A lone histidine stood on the helical face of the target covered by this 82-residue minibinder, with an isoleucine beside it and arginines scattered around the site. The target was a bacterial nucleotidyl transferase of the AbiEii/AbiGii toxin family.

Target sequence: MKDKSLLRAQRAILNLVAGKYPHVYLVGGTAISLLYRHRISEDLDFFTQRYSGKLHRDIAAWIESQTGFPSHLIAEEKRRTYVPMAVYEFETGKDAVLKVDFVKDIAALIQPRRDDGIASPEDVYYRKILAVIGWIAGRSRTGQVLAGGRQKAKDLFDIFYLSANVLPLSIWFPRHFSREAYERLAAWYLGVPRQRTVMELLELVPGCDTKTIFKELDDQVIHKLNRVYLSL

Starting binder: MTKEEAKEILEKIIELIAEGKIEEAKELLKKAFEETADNGRLQRAVVAFNLAFRKEEDNNDYSSKNLNYLYQIVERKLFGEE

The two are predicted to dock like this:
């Protein structure tokens, strides 16, 4: 019941964005959820290479005009040393708020955006990987703090799902990423607090098999990918 | 392989590094990676060690401070809380 109301609001906003803004595309956990129904995901993360303050305000006004959902700009990052972004909340019903982010994309699309406004599966995967490795080169990108906080359990689950069900990470990752990117991915994965993350995974996806999740990621990230990159 | 055996191997690698025997250290590390394939915790420890070792190699910096960091990685990953 609550999930159906959330899904209707998400699709309504997505359709409005897709229909008017061809350079804006959905990525993140909700993109994966709309493609594969892998878990409940609430937030909408819209990326674009043509980001501006005017653009996200125009999109928010367009959504509000068509849905009647009152919009509120909660946070905005404008500084050139950070990835520009804006965080909105839309009031989608009584006591229901939907968070919608607009983010300047720093990467080229691998494939064209889909007609439904979702980025291609490879581009969703690619940006999930960028989110966890951070492209941290010690300067502007390494110092970036995004509004809305990180949830390591959901990122870990999303990468697991994509690897197990869409494109094996050990095959797909080397097509797009360097050894240095692998070392960041491995460091991220090795830094996961496993006991806490098991509990967070069970909250995120009740009844999920956390042992299988970690076994798959150990196989893909630690065994197979390390052999590809560090076995000379 | 036991945690104690993995510790002995990784500490032997640190000793090889300290002696300037970098290629021998790399060969032993590769062997440890293959021999831990059936134990997730041990193989994660070997890979965590390798990441730290590669960072020191990239900087060409095998100071006592950096070698002590490798000892800390060994203890934390094999015997510390996951």
């Amino acid at each position: 019941m609550k999930d159906k109301s959330l899904l209707r609001a998400q699709r309504a906003i997505l359709n409005l964005v897709a229909g008017k803004y061809p350079h804006v595309y959905l990525v993140g956990g909700t993109a994966i959820s709309l493609l594969y129904r892998h878990r409940i995901s609430e937030d909408l993360d819209f990326f674009t290479q043509r980001y501006s303050g005017k653009l996200h305000r125009d999109i928010a006004a367009w959504i509000e005009s068509q849905t009647g959902f009152p919009s509120h700009l909660i946070a905005e990052e404008k500084r050139r040393t950070y990835v520009p972004m804006a965080v909105y909340e839309f009031e989608t019903g009584k006591d229901a708020v939907l968070k919608v982010d607009f983010v300047k994309d720093i990467a080229a699309l691998i494939q064209p955006r889909r007609d439904d406004g979702i980025a291609s599966p490879e581009d969703v995967y690619y940006r999930k990987i960028l989110a966890v490795i951070g492209w941290i080169a010690g300067r502007s990108r390494t110092g970036q703090v995004l509004a809305g906080g990180r949830q390591k359990a959901k990122d870990l689950f999303d990468i697991f799902y994509l690897s197990a069900n869409v494109l094996p990470l050990s095959i797909w990752f080397p097509r797009h990423f360097s050894r240095e990117a692998y070392e960041r991915l491995a460091a991220w994965y090795l830094g996961v607090p496993r006991q806490r993350t098991v509990m967070e995974l069970l909250e995120l996806v009740p009844g999920c098999d956390t042992k299988t999740i970690f076994k798959e990621l150990d196989d893909q990230v630690i065994h197979k990918l390390n052999r590809v990159y560090l076995s000379l | 392989m036991t945690k104690e055996e993995a510790k002995e191997i990784l500490e032997k690698i640190i000793e090889l590094i300290a002696e300037g025997k970098i290629e021998e250290a790399k060969e032993l590390l590769k062997k440890a990676f293959e021999e831990t394939a059936d134990n997730g915790r041990l193989q994660r420890a070997v890979v965590a060690f390798n990441l730290a070792f590669r960072k020191e190699e990239d900087n060409n910096d095998y100071s006592s401070k950096n070698l002590n960091y490798l000892y800390q990685i060994v203890e934390r990953k094999l015997f510390g809380e996951e």

All structures and binding outcomes here were computed; none came from an assay.

The binder's third helix made most of the starting interface, with its Arg44 pairing with target Asp218 and lying against Leu190, Arg194 and Ile222. The second helix met target His223, Asn226 and Arg227. A script chose the edits, applying each set to the current lead.

## Mutant 1: F33L and D58N

Binder Phe33, on helix 2, rested against target His223, Asn226 and Arg227. Binder Asp58, on helix 3, formed a salt bridge with target Arg179 but also sat near Glu183. With F33L and D58N together, binding was expected to fall far below that of the starting design, which remained the lead.

The mutant could not be placed reliably on the target. Losing the broad aromatic surface was a plausible cause, though neither edit was tested alone.

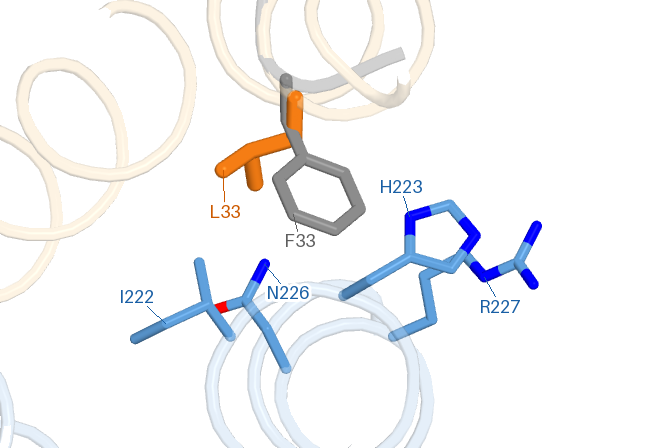
F33L, with the old side chain in gray, the new one in orange, and target Ile222, His223, Asn226 and Arg227 in blue. Each close-up shows one of several predicted models, with close polar atoms joined by dashes; the text follows the consensus of the predictions, so the two can differ.

## Mutant 2: K77F

Binder Lys77, on helix 4, hydrogen-bonded to the backbone of target Leu190. K77F was predicted to perform on par with the current lead and was not kept. The ring leaned on Leu190 instead, so a hydrophobic contact may have compensated for the polar one.

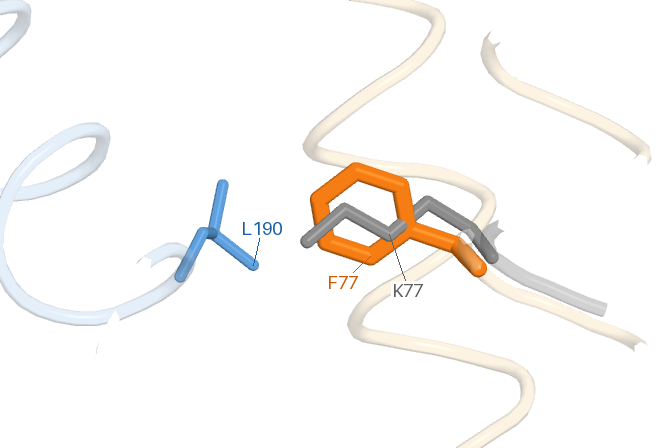
K77F beside target Leu190.

## Mutant 3: F33Y and Q43G

Binder Phe33 shared target His223 with binder Gln43, on helix 3, which hydrogen-bonded to the histidine and lay against Ile222. In the model, F33Y with Q43G disfavored binding, and the pair was dropped.

The tyrosine hydrogen-bonded to target Asn226 and the backbone of Ile222 and His223, and reached Leu232. Glycine, however, only grazed Ile222, and binder Val47 lost contact with target Asn226. Removing the glutamine, with glycine's poor helix propensity added, may have outweighed anything the tyrosine offered.

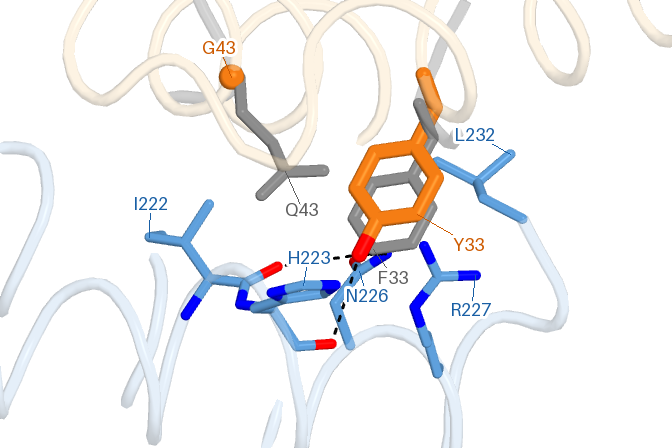
F33Y and Q43G with target Ile222, His223, Asn226, Arg227 and Leu232.

## Mutant 4: Q43L

Here binder Gln43, the hydrogen-bond partner of target His223, was changed alone. With Q43L in place, predicted binding dropped sharply, and the lead stood. Leucine still touched target Ile222 and His223 but could not make the hydrogen bond, suggesting that filling the space was not enough.

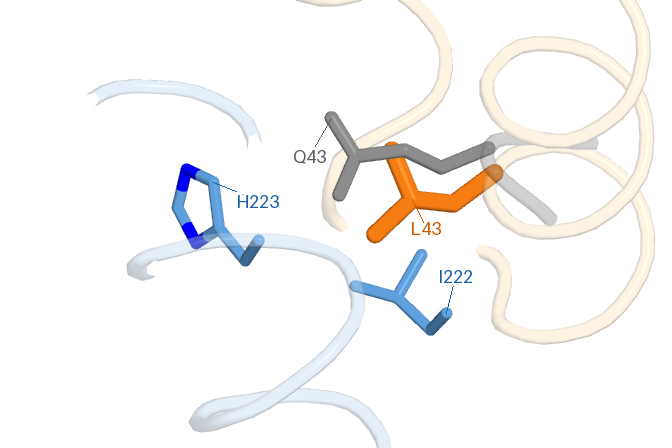
Q43L against target Ile222 and His223.

## Mutant 5: E34V

Binder Glu34, on helix 2, formed a salt bridge with target Arg227. E34V performed far worse than the current lead in the prediction and was discarded. Valine found no lasting partner, and binder Gln43 came away from target Ile222. The charge pair probably helped seat this side of the interface.

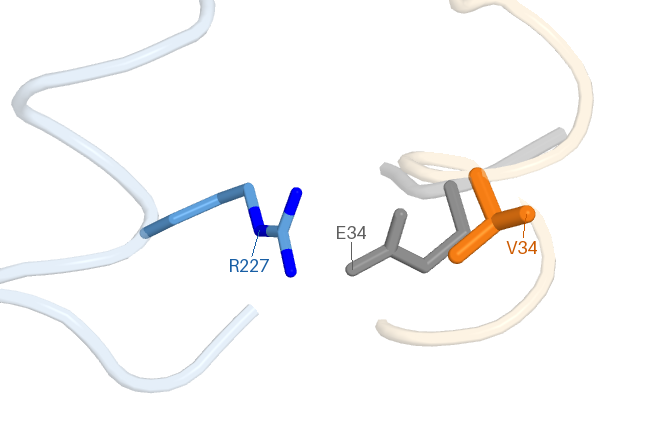
E34V near target Arg227.

## Mutant 6: A37K

Binder Ala37, in the loop after helix 2, just brushed target His223. A37K had a neutral influence on computed binding and was not adopted. Lysine engaged the histidine no more closely. Binder Gln43, Arg44 and Leu51 each lost some packing, apparently at little cost.

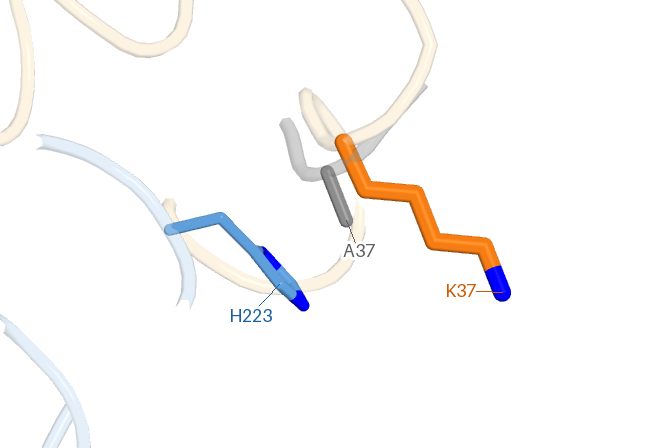
A37K near target His223.

## Mutant 7: K77Q and E82D

Binder Lys77 held the backbone of target Leu190, while the binder's terminal Glu82 lay against target Arg194. With K77Q and E82D, binding was expected to stay level, so the lead was unchanged.

The glutamine made no persistent contact, and binder Leu51 lost target Ala187. The aspartate gained a salt bridge and a backbone hydrogen bond with Arg194. Gains and losses may have cancelled, or all may have been small.

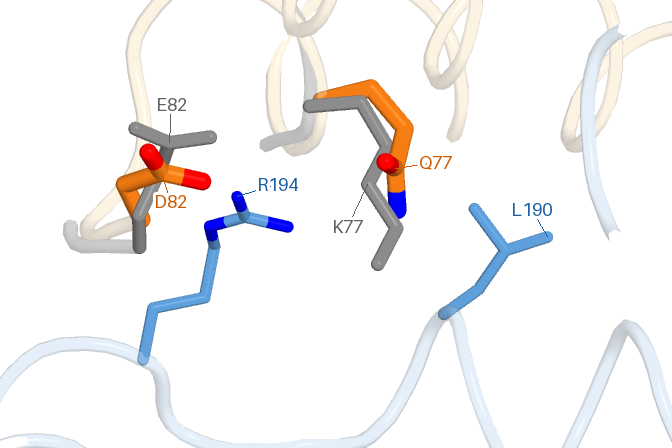
K77Q and E82D with target Leu190 and Arg194.

## Mutant 8: N50Q

Binder Asn50, on helix 3, scarcely reached target Asn226 and Leu230. N50Q was predicted to perform better than the current lead and took its place.

The glutamine hydrogen-bonded to Asn226 and to the backbone of Leu230, and also packed against that leucine. One extra methylene seemed to bring the same amide chemistry within range. Nearby, binder Arg54 exchanged its hydrogen bond to the Leu230 backbone for a salt bridge with target Glu183, which may also have helped, while binder Val47 let go of Asn226.

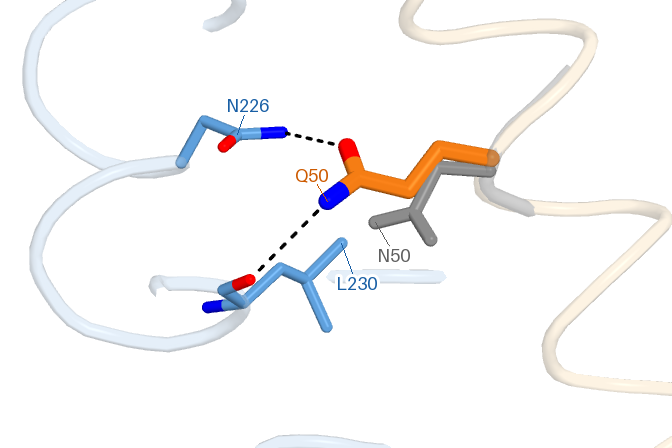
N50Q with target Asn226 and Leu230.

## Mutant 9: E11L

Binder Glu11, on helix 1, had no regular contact with the target. Added to the N50Q lead, E11L strongly disfavored modelled binding and was rejected. Leucine made no contact either, although binder Gln50 lost its packing against target Leu230. The contacts did not explain so large an effect.

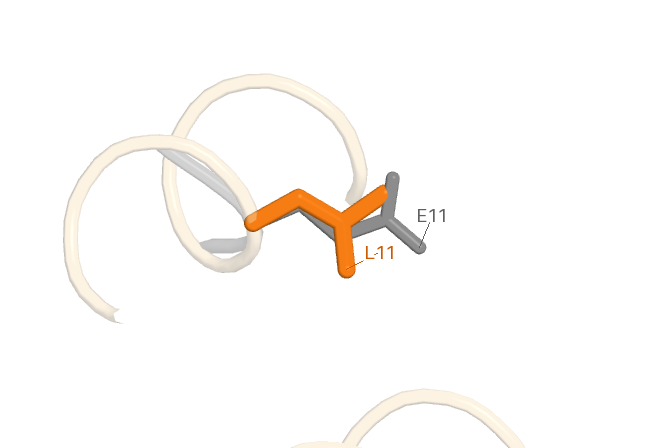
E11L, with no target residue close enough to draw.

## Mutant 10: A37V and E82K

Binder Ala37 skimmed target His223, and binder Glu82 rested on target Arg194. With A37V and E82K, binding was expected to decrease steeply, and neither was kept.

Valine packed against the histidine, while lysine had no stable partner. A positive charge in place of an acid beside Arg194 was a reasonable suspect, but the branched valine could also have strained its loop.

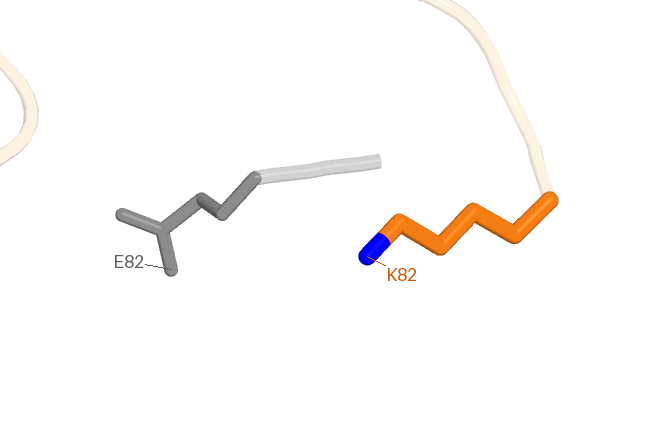
E82K, with the old binder laid onto the new pose and no target residue close enough to draw.

## Mutant 11: L51M and R54P

On helix 3, binder Leu51 covered target Glu183, Ala186 and Ala187. Binder Arg54 paired with Glu183 and touched target Leu230 and, despite their shared charge, Arg179. The double mutant performed worse than the current lead in the model and was set aside.

Methionine retained the leucine's partners, but proline lost the arginine's, and binder Lys55 picked up a salt bridge to Glu183. Proline, which also disrupts helices, seemed the likelier cause, though it was not isolated.

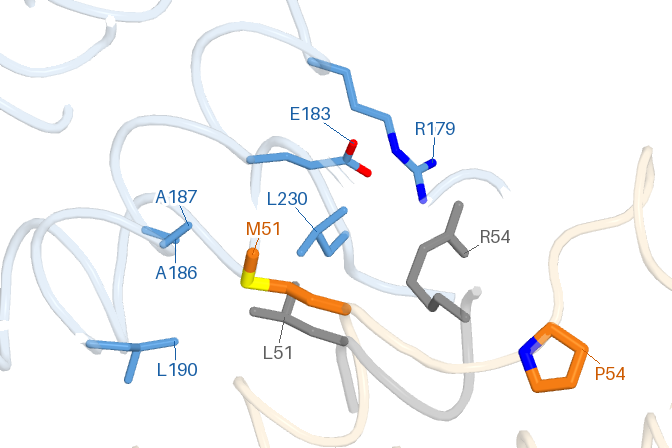
L51M and R54P with target Arg179, Glu183, Ala186, Ala187, Leu190 and Leu230.

## Mutant 12: E82F

Binder Glu82, lying against target Arg194, was now edited by itself. E82F heavily disfavored predicted binding and was dropped. The ring made only glancing contact with target Arg194 and Gln195. Aspartate had been tolerated here and lysine had accompanied a large loss, both in double mutants, so the pattern suggested a preference for an acid.

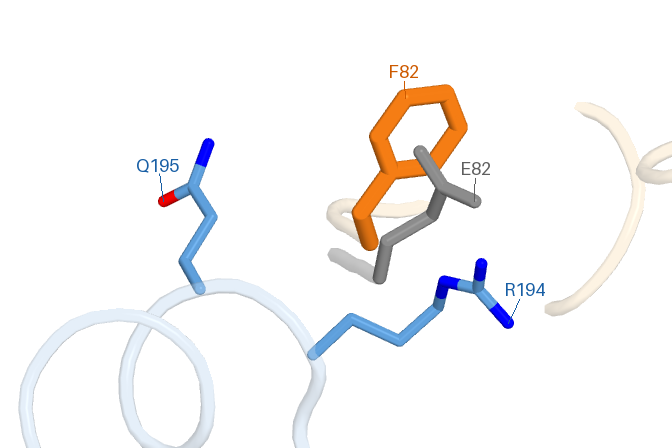
E82F near target Arg194 and Gln195.

## Mutant 13: L51K

Binder Leu51 sat over target Ala186 and Ala187, alongside Glu183. With L51K, expected binding fell far below the current lead, which was retained.

Lysine hydrogen-bonded to the backbone of Glu183 without forming a salt bridge, and touched target Ala187 and Leu190 but no longer Ala186. Stripping water from a charge on this largely nonpolar patch probably cost more than the hydrogen bond returned.

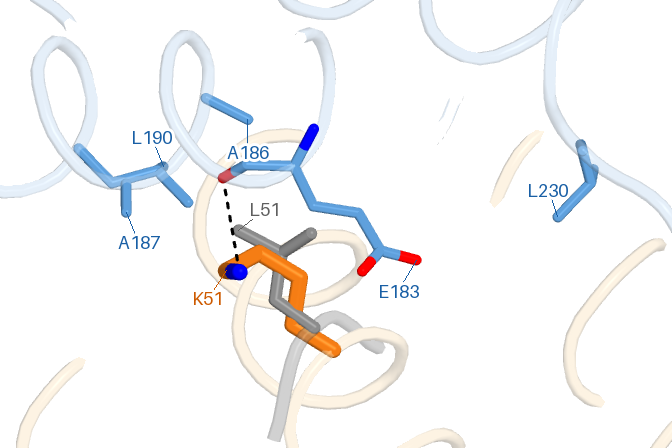
L51K with target Glu183, Ala186, Ala187, Leu190 and Leu230.

## Mutant 14: E56M and D58K

Binder Glu56, on helix 3, made no sustained target contact. In the current lead, binder Asp58 no longer paired with target Arg179 but remained near the like-charged Glu183. The E56M and D58K mutant was predicted to perform better, and both edits joined N50Q in the lead.

The lysine formed a salt bridge with Glu183, the methionine stayed off the target, and binder Arg54 stopped packing against Arg179. Turning repulsion into attraction was the natural explanation, although a contribution from the methionine could not be excluded.

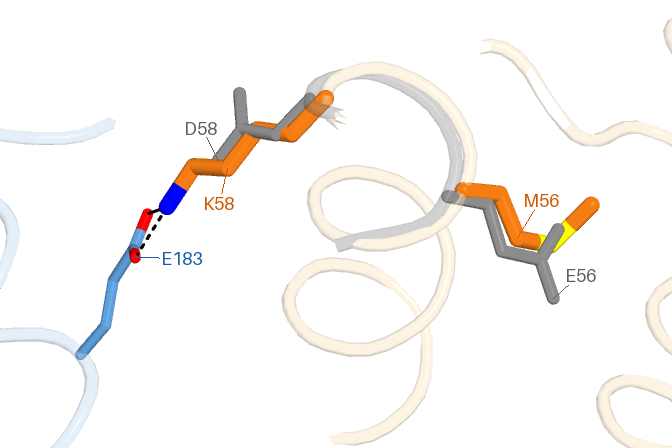
D58K and E56M with target Glu183.

## Mutant 15: A48R

Binder Ala48, on helix 3, lay at the fringe of target Leu190. A48R disfavored computed binding and was not carried forward.

Arginine packed against Leu190 and hydrogen-bonded to its backbone, but binder Lys77 lost its own bond there, and binder Gln43 lost its bond to target His223. The bulky side chain appeared to gain its contacts at the expense of existing ones.

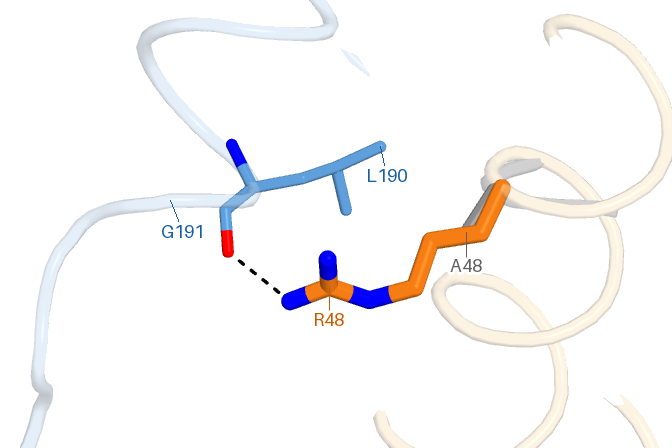
A48R beside target Leu190 and Gly191.

## The resulting design

The best design carried N50Q, E56M and D58K. It was predicted to bind far better than the start, with a confidently modelled interface.

Final binder: MTKEEAKEILEKIIELIAEGKIEEAKELLKKAFEETADNGRLQRAVVAFQLAFRKMEKNNDYSSKNLNYLYQIVERKLFGEE

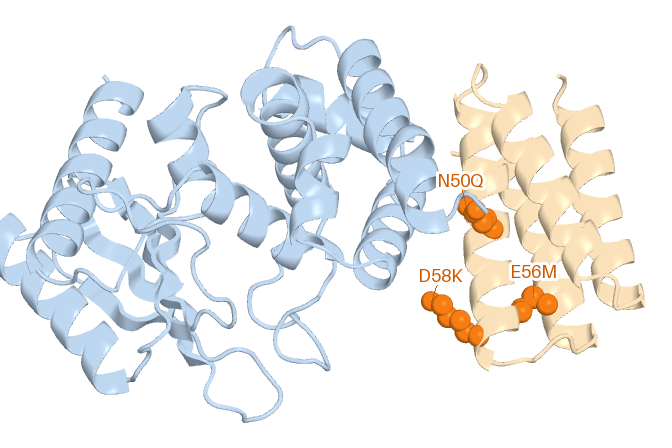
The final complex, with the target in pale blue, the binder in pale orange and the side chains changed from the start as orange spheres.

## What the target wanted

The predictions favored polar side chains on binder helix 3 that could reach their partners: glutamine at 43 for target His223, glutamine at 50 for Asn226 and Leu230, and basic residues at 54 and 58 for Glu183, though those two were changed only in double mutants. Binder position 51 suited a nonpolar side chain over target Ala186 and Ala187. Binder Arg44 and Val47 also sat in the interface but were never varied.

Around that helix, the models favored acids at binder positions 34 and 82, facing target Arg227 and Arg194, and probably an aromatic ring at 33. Binder position 77 was more forgiving. The predictions argued against hydrophobic replacements at binder positions 11, 34, 43 and 82, lysine at 51, arginine at 48 and, less directly, glycine or proline within helix 3.